# Fitting an antibody Fv to a Hafnia alvei transcriptional regulator

The site on this Hafnia alvei transcriptional regulator is largely helical and chemically mixed. Lysines and an arginine lie among glutamines, serines, an aspartate and a few nonpolar side chains, so a binder must cover hydrophobic surface without stranding polar groups. None of these binders has been made or assayed; all structures and binding effects are predictions.

Target sequence: MDLKTYLKSNRITQQQFADIVGCSQSSISSVIKGKSKFGPETAVEVAAATNYEVTPHELRPTIFIRPTDGIPEEHQNTTKEN

Starting Fv: VH: QVQLVQSGAEVKKPGSSVKVSCKASGGSVNTGGISWVRQAPGQGLEWMGWIFPVLRATNYAQKFQGRVIITADESSNTAYMELNSLKSEDTAVYYCAKNDVIFDDDDDDADAEVLEIWGQGTMVTVSS VL: DIVLTQTPLSLPVSLGDQASISCRSSQSLIDDFGNNYLHWYLQKPGQSPKLLIYKASTRFSGVPDRFSGSGSGTDFTLKISRVEAEDLGVYFCSQGLKKLTITFGAGTKLELK

Co-folded model of the target and the binder:
Amino acid sequence: MDLKTYLKSNRITQQQFADIVGCSQSSISSVIKGKSKFGPETAVEVAAATNYEVTPHELRPTIFIRPTDGIPEEHQNTTKEN
Amino acid sequence: QVQLVQSGAEVKKPGSSVKVSCKASGGSVNTGGISWVRQAPGQGLEWMGWIFPVLRATNYAQKFQGRVIITADESSNTAYMELNSLKSEDTAVYYCAKNDVIFDDDDDDADAEVLEIWGQGTMVTVSS
Amino acid sequence: DIVLTQTPLSLPVSLGDQASISCRSSQSLIDDFGNNYLHWYLQKPGQSPKLLIYKASTRFSGVPDRFSGSGSGTDFTLKISRVEAEDLGVYFCSQGLKKLTITFGAGTKLELK
């Protein structure tokens, strides 16, 4: 899902999320509004903070070309394999 | 709509531990965060810490760091606060409260986090 | 760490009086977009606290319009235009802007003379 939807559905503010990932609220707002993009390392960190509900592909589709790119294998719905 | 129901009053000896439960109904323990706040008799409110289960994040007030453990269990829809090495000054009513977000429909940057929903409180008495 | 200082600690009133309660923060509570993350709660005798006002000046749902909040940055005020019996209790200011922490003021007891 996109980051804006993730934050609203989980009832998380931009400031709280910014504090957890270690960036500014203005950076989060700028990306959500489409005015900037996360760098590739930040995109992976942001995705990891959401437990991959927001994927690196969704944040940077031109860098993480496949839907599972940048997601550790254990988070690619692997619980169904057990 | 969401309600928080806490476990019953407890009497504890100094040096022991207490674990207070906070069961959510009409909503999920996992959405937003859950804070624990205590109030000693005749005193003000003291924030102890919070958990954001979806973010796998906890933070504790410095005063309680090392003595408090806050957890959440999705399967039982229940949050817990454990306070270790109890002292007489830990005698208080302990509240859980849901860290919830008031979304501004016109401006996402103006969203506010508040303690909107509070449990009924749990009296913990520490006496020898 | 952010410290909230409330004055007065006790405010004796008669019903129908105007009441004013101050909260001062050791640090600015304004975010990058100009929002003031200062909130007000009321705890009536024998009850859990209830949210009254959030972001300095916005009344929470169901809060009567005799309650108003004002201020910015470090200095905030809660006013009650005409005190009613149901308004008696302890008022707390609170912040939850940054550092993943929540802070409360010591409280102001609104009580009858």

Numbering is sequential along each chain. Binder residues carry VH or VL, and unprefixed residues are the target's.

In the starting model, CDR-H2 covers Y6, I12, F17 and I20, acidic CDR-H3 meets K4, K8, R11 and K33, and the light chain reaches D19 and Q25. Each variant is compared with the parent sequence, the best design up to that point.

## VH G32->S and VH L55->F

This variant looks like a worse binder than the parent in the prediction. VH G32 normally hydrogen-bonds to N10, backbone to backbone, while VH L55 nestles against Y6, I12, F17 and I20. Either larger residue might crowd its site, but the variant cannot be placed reliably enough to tell.

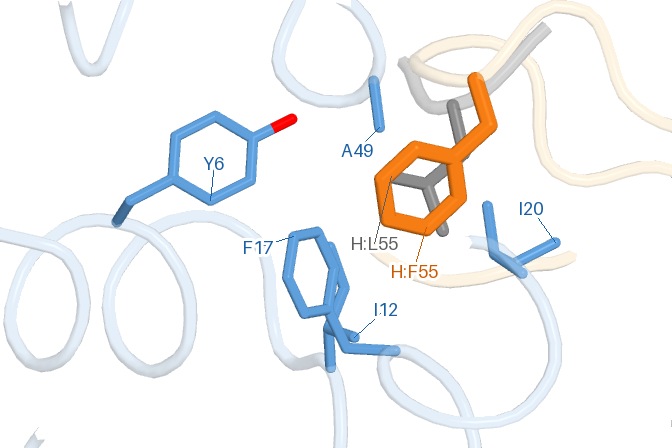
VH L55->F beside Y6, I12, F17 and I20, with the old side chain gray, the new one orange and target residues blue. Throughout, dashed lines are the polar contacts of just the one model drawn; the text counts only contacts that most of the models share.

## VH G32->R and VH D100->T

Versus the parent, this variant is predicted to be much the weaker binder. Threonine cannot reproduce the salt bridge from VH D100 to R11, and the new arginine adds bulk and positive charge near N10 and R11. The pose is uncertain, so both explanations are conjecture.

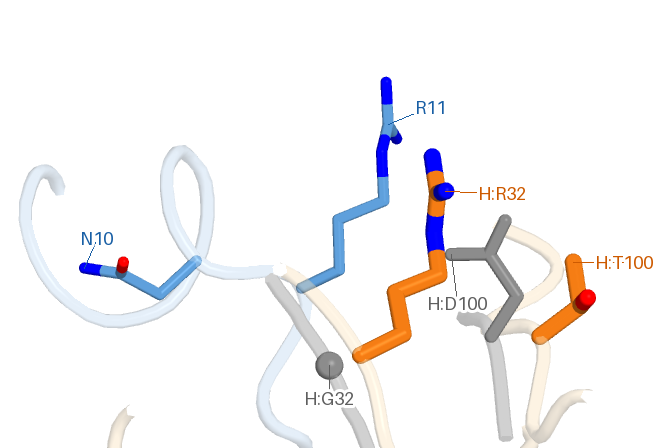
VH G32->R and VH D100->T near N10 and R11.

## VL F33->I and VL G96->Y

The computed affinity improves on the parent's. Isoleucine only grazes Q25, where the VL F33 ring covered Q25, S26 and S29. VL G96 had no lasting contact, whereas tyrosine lies against Q16 and hydrogen-bonds to D19. That addition plausibly outweighs the lost ring, and both replacements enter the parent sequence.

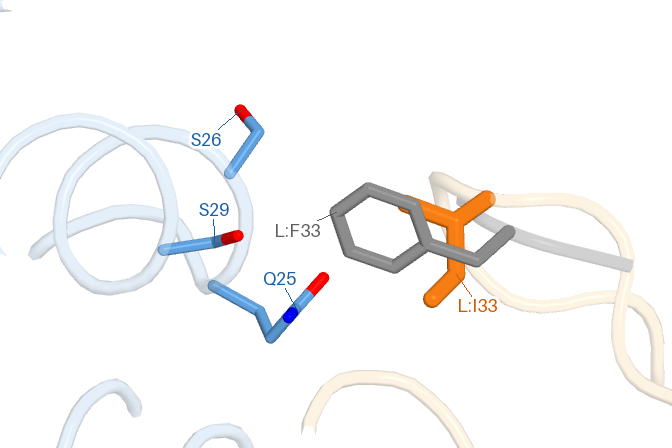
VL F33->I beside Q25, S26 and S29.

## VH V29->I and VH F103->Y

These replacements yield a binder expected to grip about as firmly as the parent. VH position 29 stays off the target. VH Y103 keeps the phenylalanine's contact with K8 and adds a hydrogen bond to its backbone, but leaves R11. Elsewhere, VH E113 gains a bond to T13 and VH D111 loses a salt bridge to K8, so the changes may cancel. The parent stays.

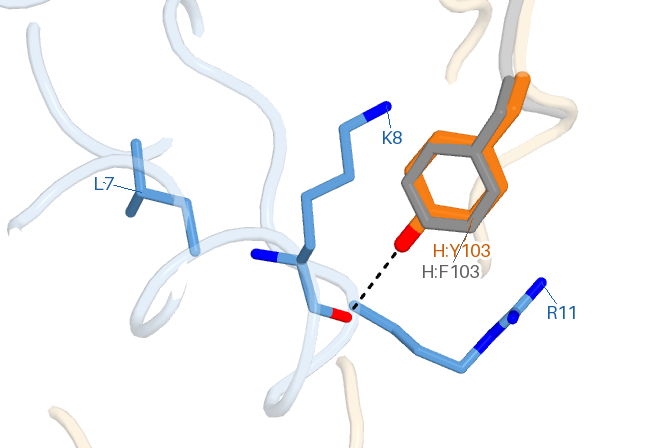
VH F103->Y beside L7, K8 and R11.

## VH F52->L and VH F103->Y

Versus the parent, this pair is predicted to bind about equally well. VH L52 still rests on Q16. The tyrosine again bonds to the K8 backbone and this time retains R11, although VH V101 slips off I12. Its hydroxyl seems tolerated without obvious benefit, and neither replacement is kept.

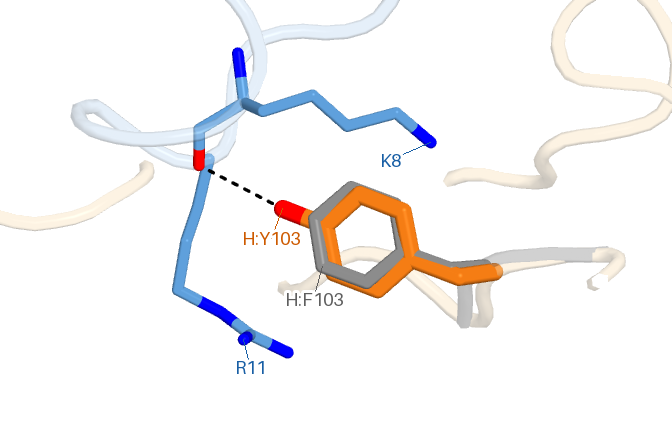
VH F103->Y beside K8 and R11.

## VH D111->T and VL Y96->M

Grafting these onto the parent loosens its modelled grip. Threonine gives up the salt bridge to K8, and methionine, with neither ring nor hydroxyl, loses Q16 and D19. VH A110 picks up T13, but VH D109 releases S29 and K33. Either replacement could account for the decline.

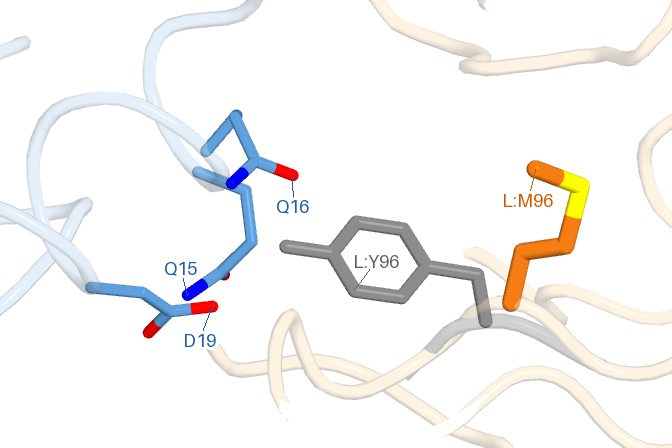
VL Y96->M near Q15, Q16 and D19.

## VH D109->Y and VL D32->S

In the prediction, this variant looks neither better nor worse than the parent. VH D109 bonded to S29 and paired with K33; tyrosine instead lies along Q25 and S29, its backbone bonding to Q25. VL position 32 holds no contact either way. Aromatic packing apparently can substitute for this salt bridge, but the parent stays.

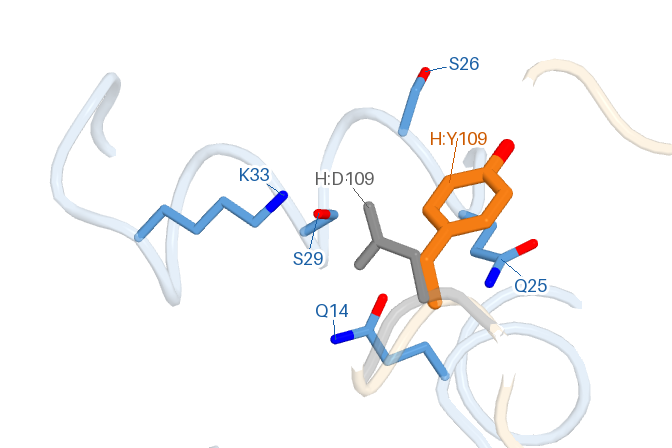
VH D109->Y among Q14, Q25, S26, S29 and K33.

## VH E113->A and VL I33->F

Versus the parent, this variant is predicted to be much the stronger binder. The restored VL F33 again covers Q25, S26 and S29. Alanine surrenders the glutamate's hydrogen bond to Q16 and only brushes T13 and Q16. Meanwhile VH F52 reaches I20, VL Y96 reaches Q15, and the VH D109 backbone bonds to Q25.

Removing a bulky charge may let the loops settle closer, though its effect cannot be separated from the ring's return. Both replacements are carried forward.

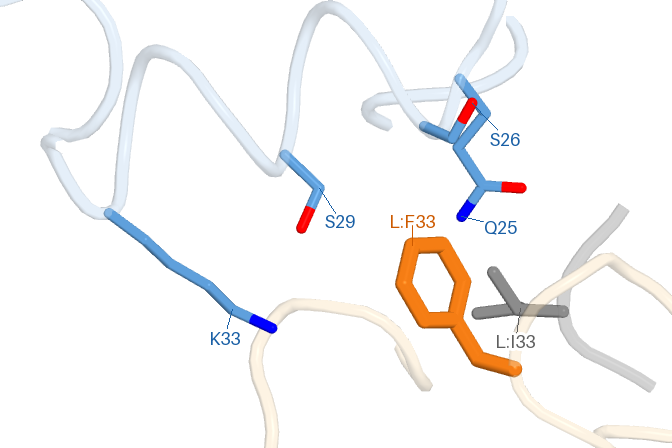
VL I33->F beside Q25, S26, S29 and K33.

## VH N30->S and VH D111->E

The computed affinity shows no real departure from the parent's. VH position 30 remains out of contact. The longer acid at VH 111 leaves K8 to lie on T13 and bond to the Q14 backbone, while VH D108 loses packing against K8 and VH D109 loses bonds to Q14 and Q25. This looks like an even exchange, and it is not adopted.

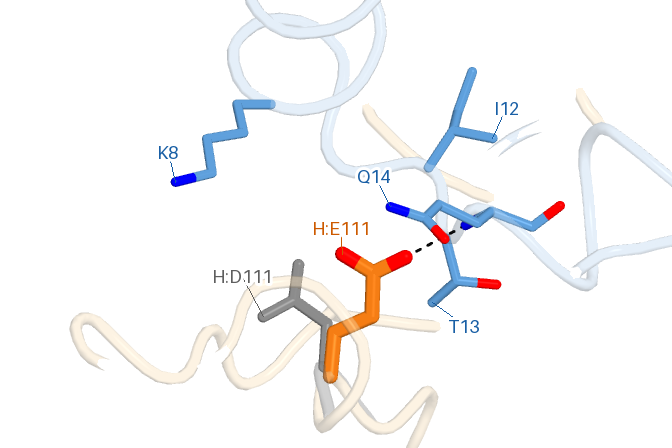
VH D111->E near K8, I12, T13 and Q14.

## VH A113->D and VL L100->R

These yield a binder expected to grip far less firmly than the parent. Aspartate regains a hydrogen bond to Q16. Arginine retains only contact with D19, forming no salt bridge, whereas VL L100 also covered Q16 and I20 and bonded to D19 through its backbone. VH W50 gains I20, but VL Y96 loses Q15 and its bond to the Q16 backbone. Charges may be costly in this closely packed region.

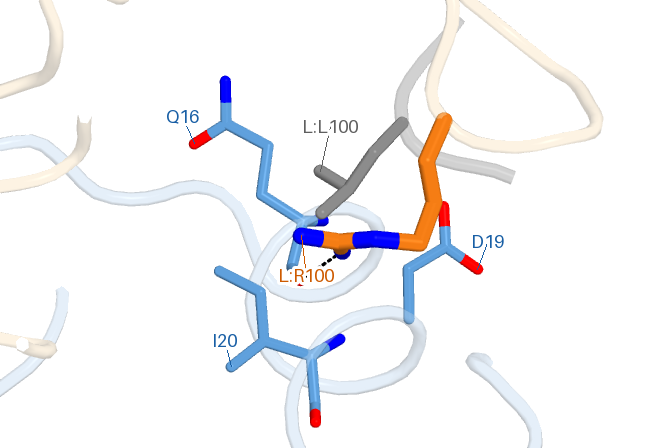
VL L100->R beside Q16, D19 and I20.

## VH G32->D and VH N99->K

Versus the parent, this pair is predicted to bind much worse. The backbone bond from VH G32 to N10 disappears. Lysine bonds to the R11 backbone, where VH N99 merely skimmed Q16. VH F52 shifts from Q16 and I20 to I12, and VH L55 leaves Y6. A new bond from VL D31 to Q25 seems insufficient to offset this rearrangement.

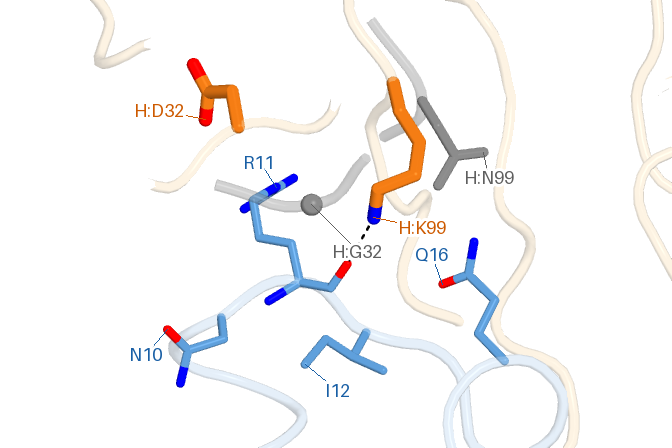
VH N99->K and VH G32->D near N10, R11, I12 and Q16.

## VH D111->E and VL Y37->Q

Grafting these onto the parent improves its modelled grip. VH E111 again trades K8 for T13 and the Q14 backbone, with the same neighbouring losses. VL position 37 holds no target contact before or after, yet VL D31 and the VL D32 backbone now hydrogen-bond to Q25.

Since the glutamate brought no gain alongside VH N30->S, the glutamine may help indirectly by repositioning CDR-L1. Both replacements join the parent sequence.

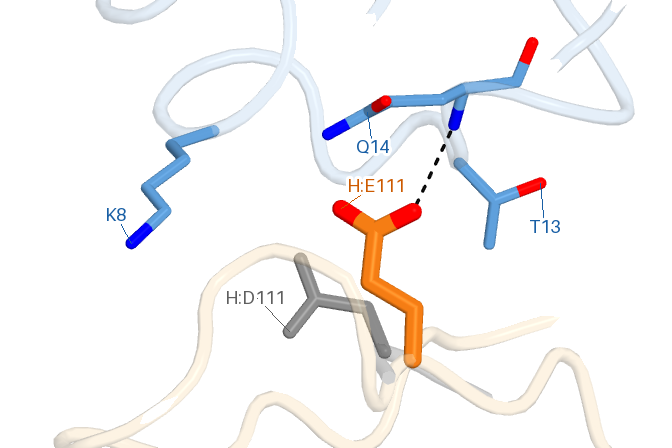
VH D111->E near K8, T13 and Q14.

## VH F103->Y and VL Y96->E

This variant looks like a worse binder than the parent in the prediction. VH Y103 contacts K8 but not R11. VL Y96 lay along Q15 and Q16, bonding to their backbones and to D19; glutamate manages only a bond to Q16. VH F52 also leaves I20, and VL L100 loses its bond to D19. With VH F103->Y previously tolerated, the glutamate is the likelier cause.

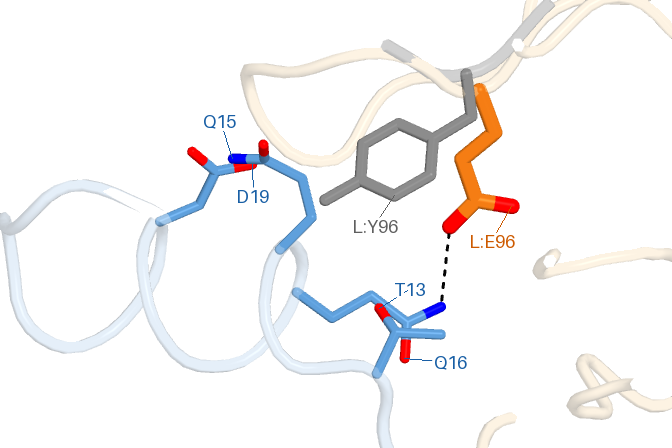
VL Y96->E near T13, Q15, Q16 and D19.

## VH W50->R and VH F103->T

Versus the parent, this variant is probably the weaker binder, as modelled. VH W50 rested on Q16 and VH F103 on K8 and R11, and neither replacement holds a contact. VH R56 also lets go of A48 and N51, and VL D31 loses its bond to Q25. The rings probably supplied broad surfaces for these long side chains to lie against.

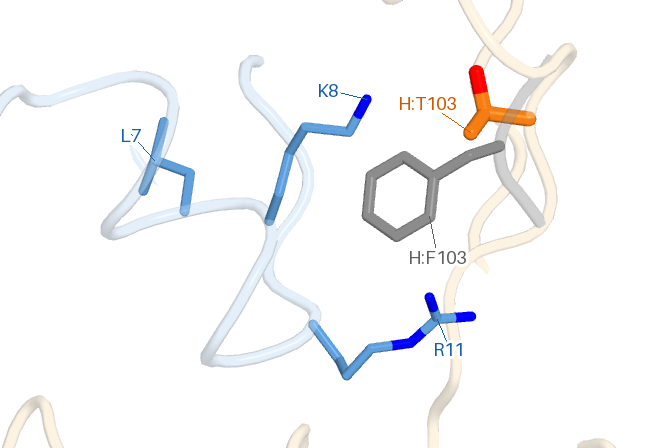
VH F103->T near L7, K8 and R11.

## VH L55->P and VH D109->P

The computed affinity falls far below the parent's. VH P55 still meets Y6, I12, F17 and I20, but VH V54 loses N10 and VH R56 loses A48 and N51. VH P109 abandons S29 and K33 and only grazes Q14. Since an earlier variant tolerated losing the K33 salt bridge, proline's backbone constraints in either loop are a plausible cause.

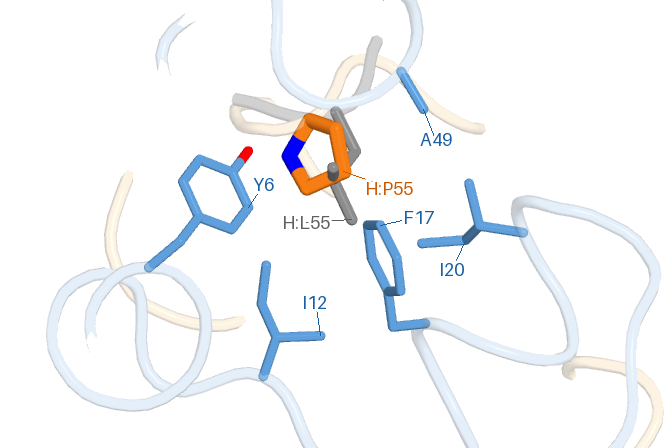
VH L55->P beside Y6, I12, F17 and I20.

## VL I30->Q and VL K99->D

These yield a binder expected to grip about as firmly as the parent. VL position 30 stays off the target. VL position 99 bonds to D19 through its backbone, which may explain why charge reversal is tolerated despite bringing acids together. VH T31 loses R11, and the parent is retained.

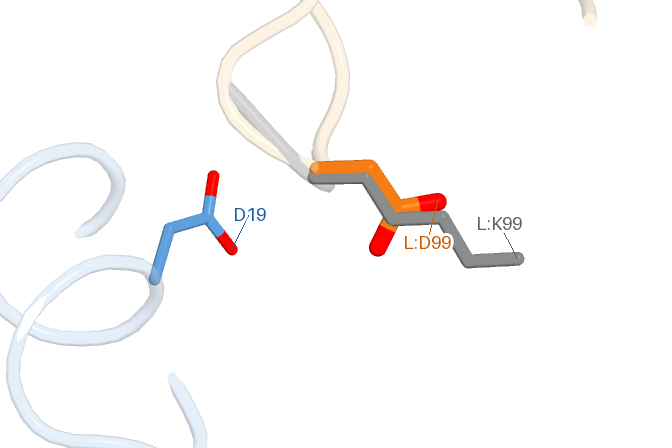
VL K99->D beside D19.

## VH F52->L and VL Y96->R

Versus the parent, this pair is predicted to bind much worse. Leucine keeps Q16 but loses I20. Arginine forms no salt bridge with D19 and scarcely reaches Q16, forfeiting the tyrosine's network. CDR-L1 loses its bonds to Q25, although VH T31 gains N10 and VH D109 gains Q14. VH F52->L was tolerated before the ring reached I20, so both replacements may contribute now.

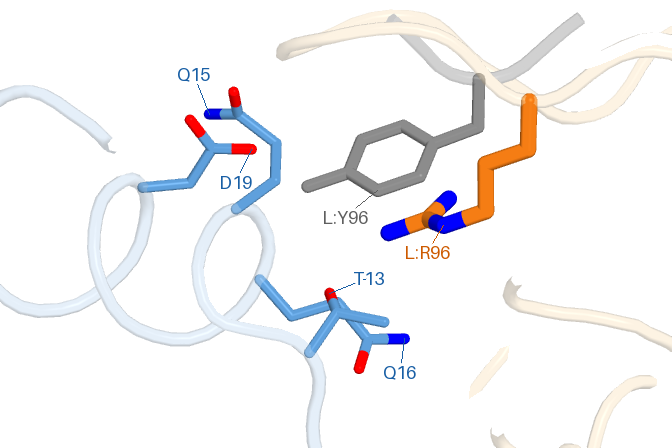
VL Y96->R near T13, Q15, Q16 and D19.

## The resulting design

The best design carries VH D111->E, VH E113->A, VL Y37->Q and VL G96->Y, with VL F33 restored. Its interface is confidently modelled, and it is predicted to bind far better than the starting Fv.

Final Fv: VH: QVQLVQSGAEVKKPGSSVKVSCKASGGSVNTGGISWVRQAPGQGLEWMGWIFPVLRATNYAQKFQGRVIITADESSNTAYMELNSLKSEDTAVYYCAKNDVIFDDDDDDAEAAVLEIWGQGTMVTVSS VL: DIVLTQTPLSLPVSLGDQASISCRSSQSLIDDFGNNQLHWYLQKPGQSPKLLIYKASTRFSGVPDRFSGSGSGTDFTLKISRVEAEDLGVYFCSQYLKKLTITFGAGTKLELK

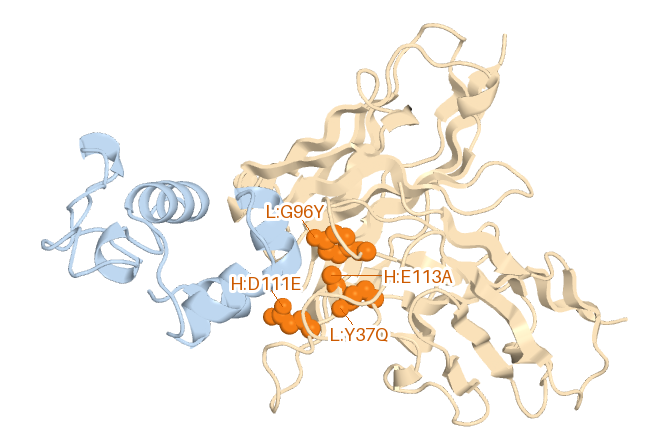
The final complex, with the target pale blue, the binder pale orange and side chains that differ from the start as orange spheres.

## What this target wants

Because replacements came in pairs, these preferences are inferences. The predictions favor rings laid against polar side chains: tyrosine at VL 96 for Q15, Q16 and D19, phenylalanine at VL 33 for Q25, S26 and S29, an aromatic at VH 103 for K8 and R11, and tryptophan at VH 50 for Q16. They also favor nonpolar cover around I20 from VH L55, VH F52 and VL L100.

Acids suit the basic residues, with VH D100 at R11 and VH D108 at K4 and K8. VH 109 accepts aspartate or tyrosine, and VH 111 either acid. Glycine at VH 32 preserves the backbone bond to N10, while alanine at VH 113 and glutamine at VL 37 accompany closer contact nearby.

The predictions argue against enlarging VH G32, placing prolines at VH 55 and VH 109, or exchanging VL Y96 or VL L100 for a charged residue, even an arginine that looks complementary to D19.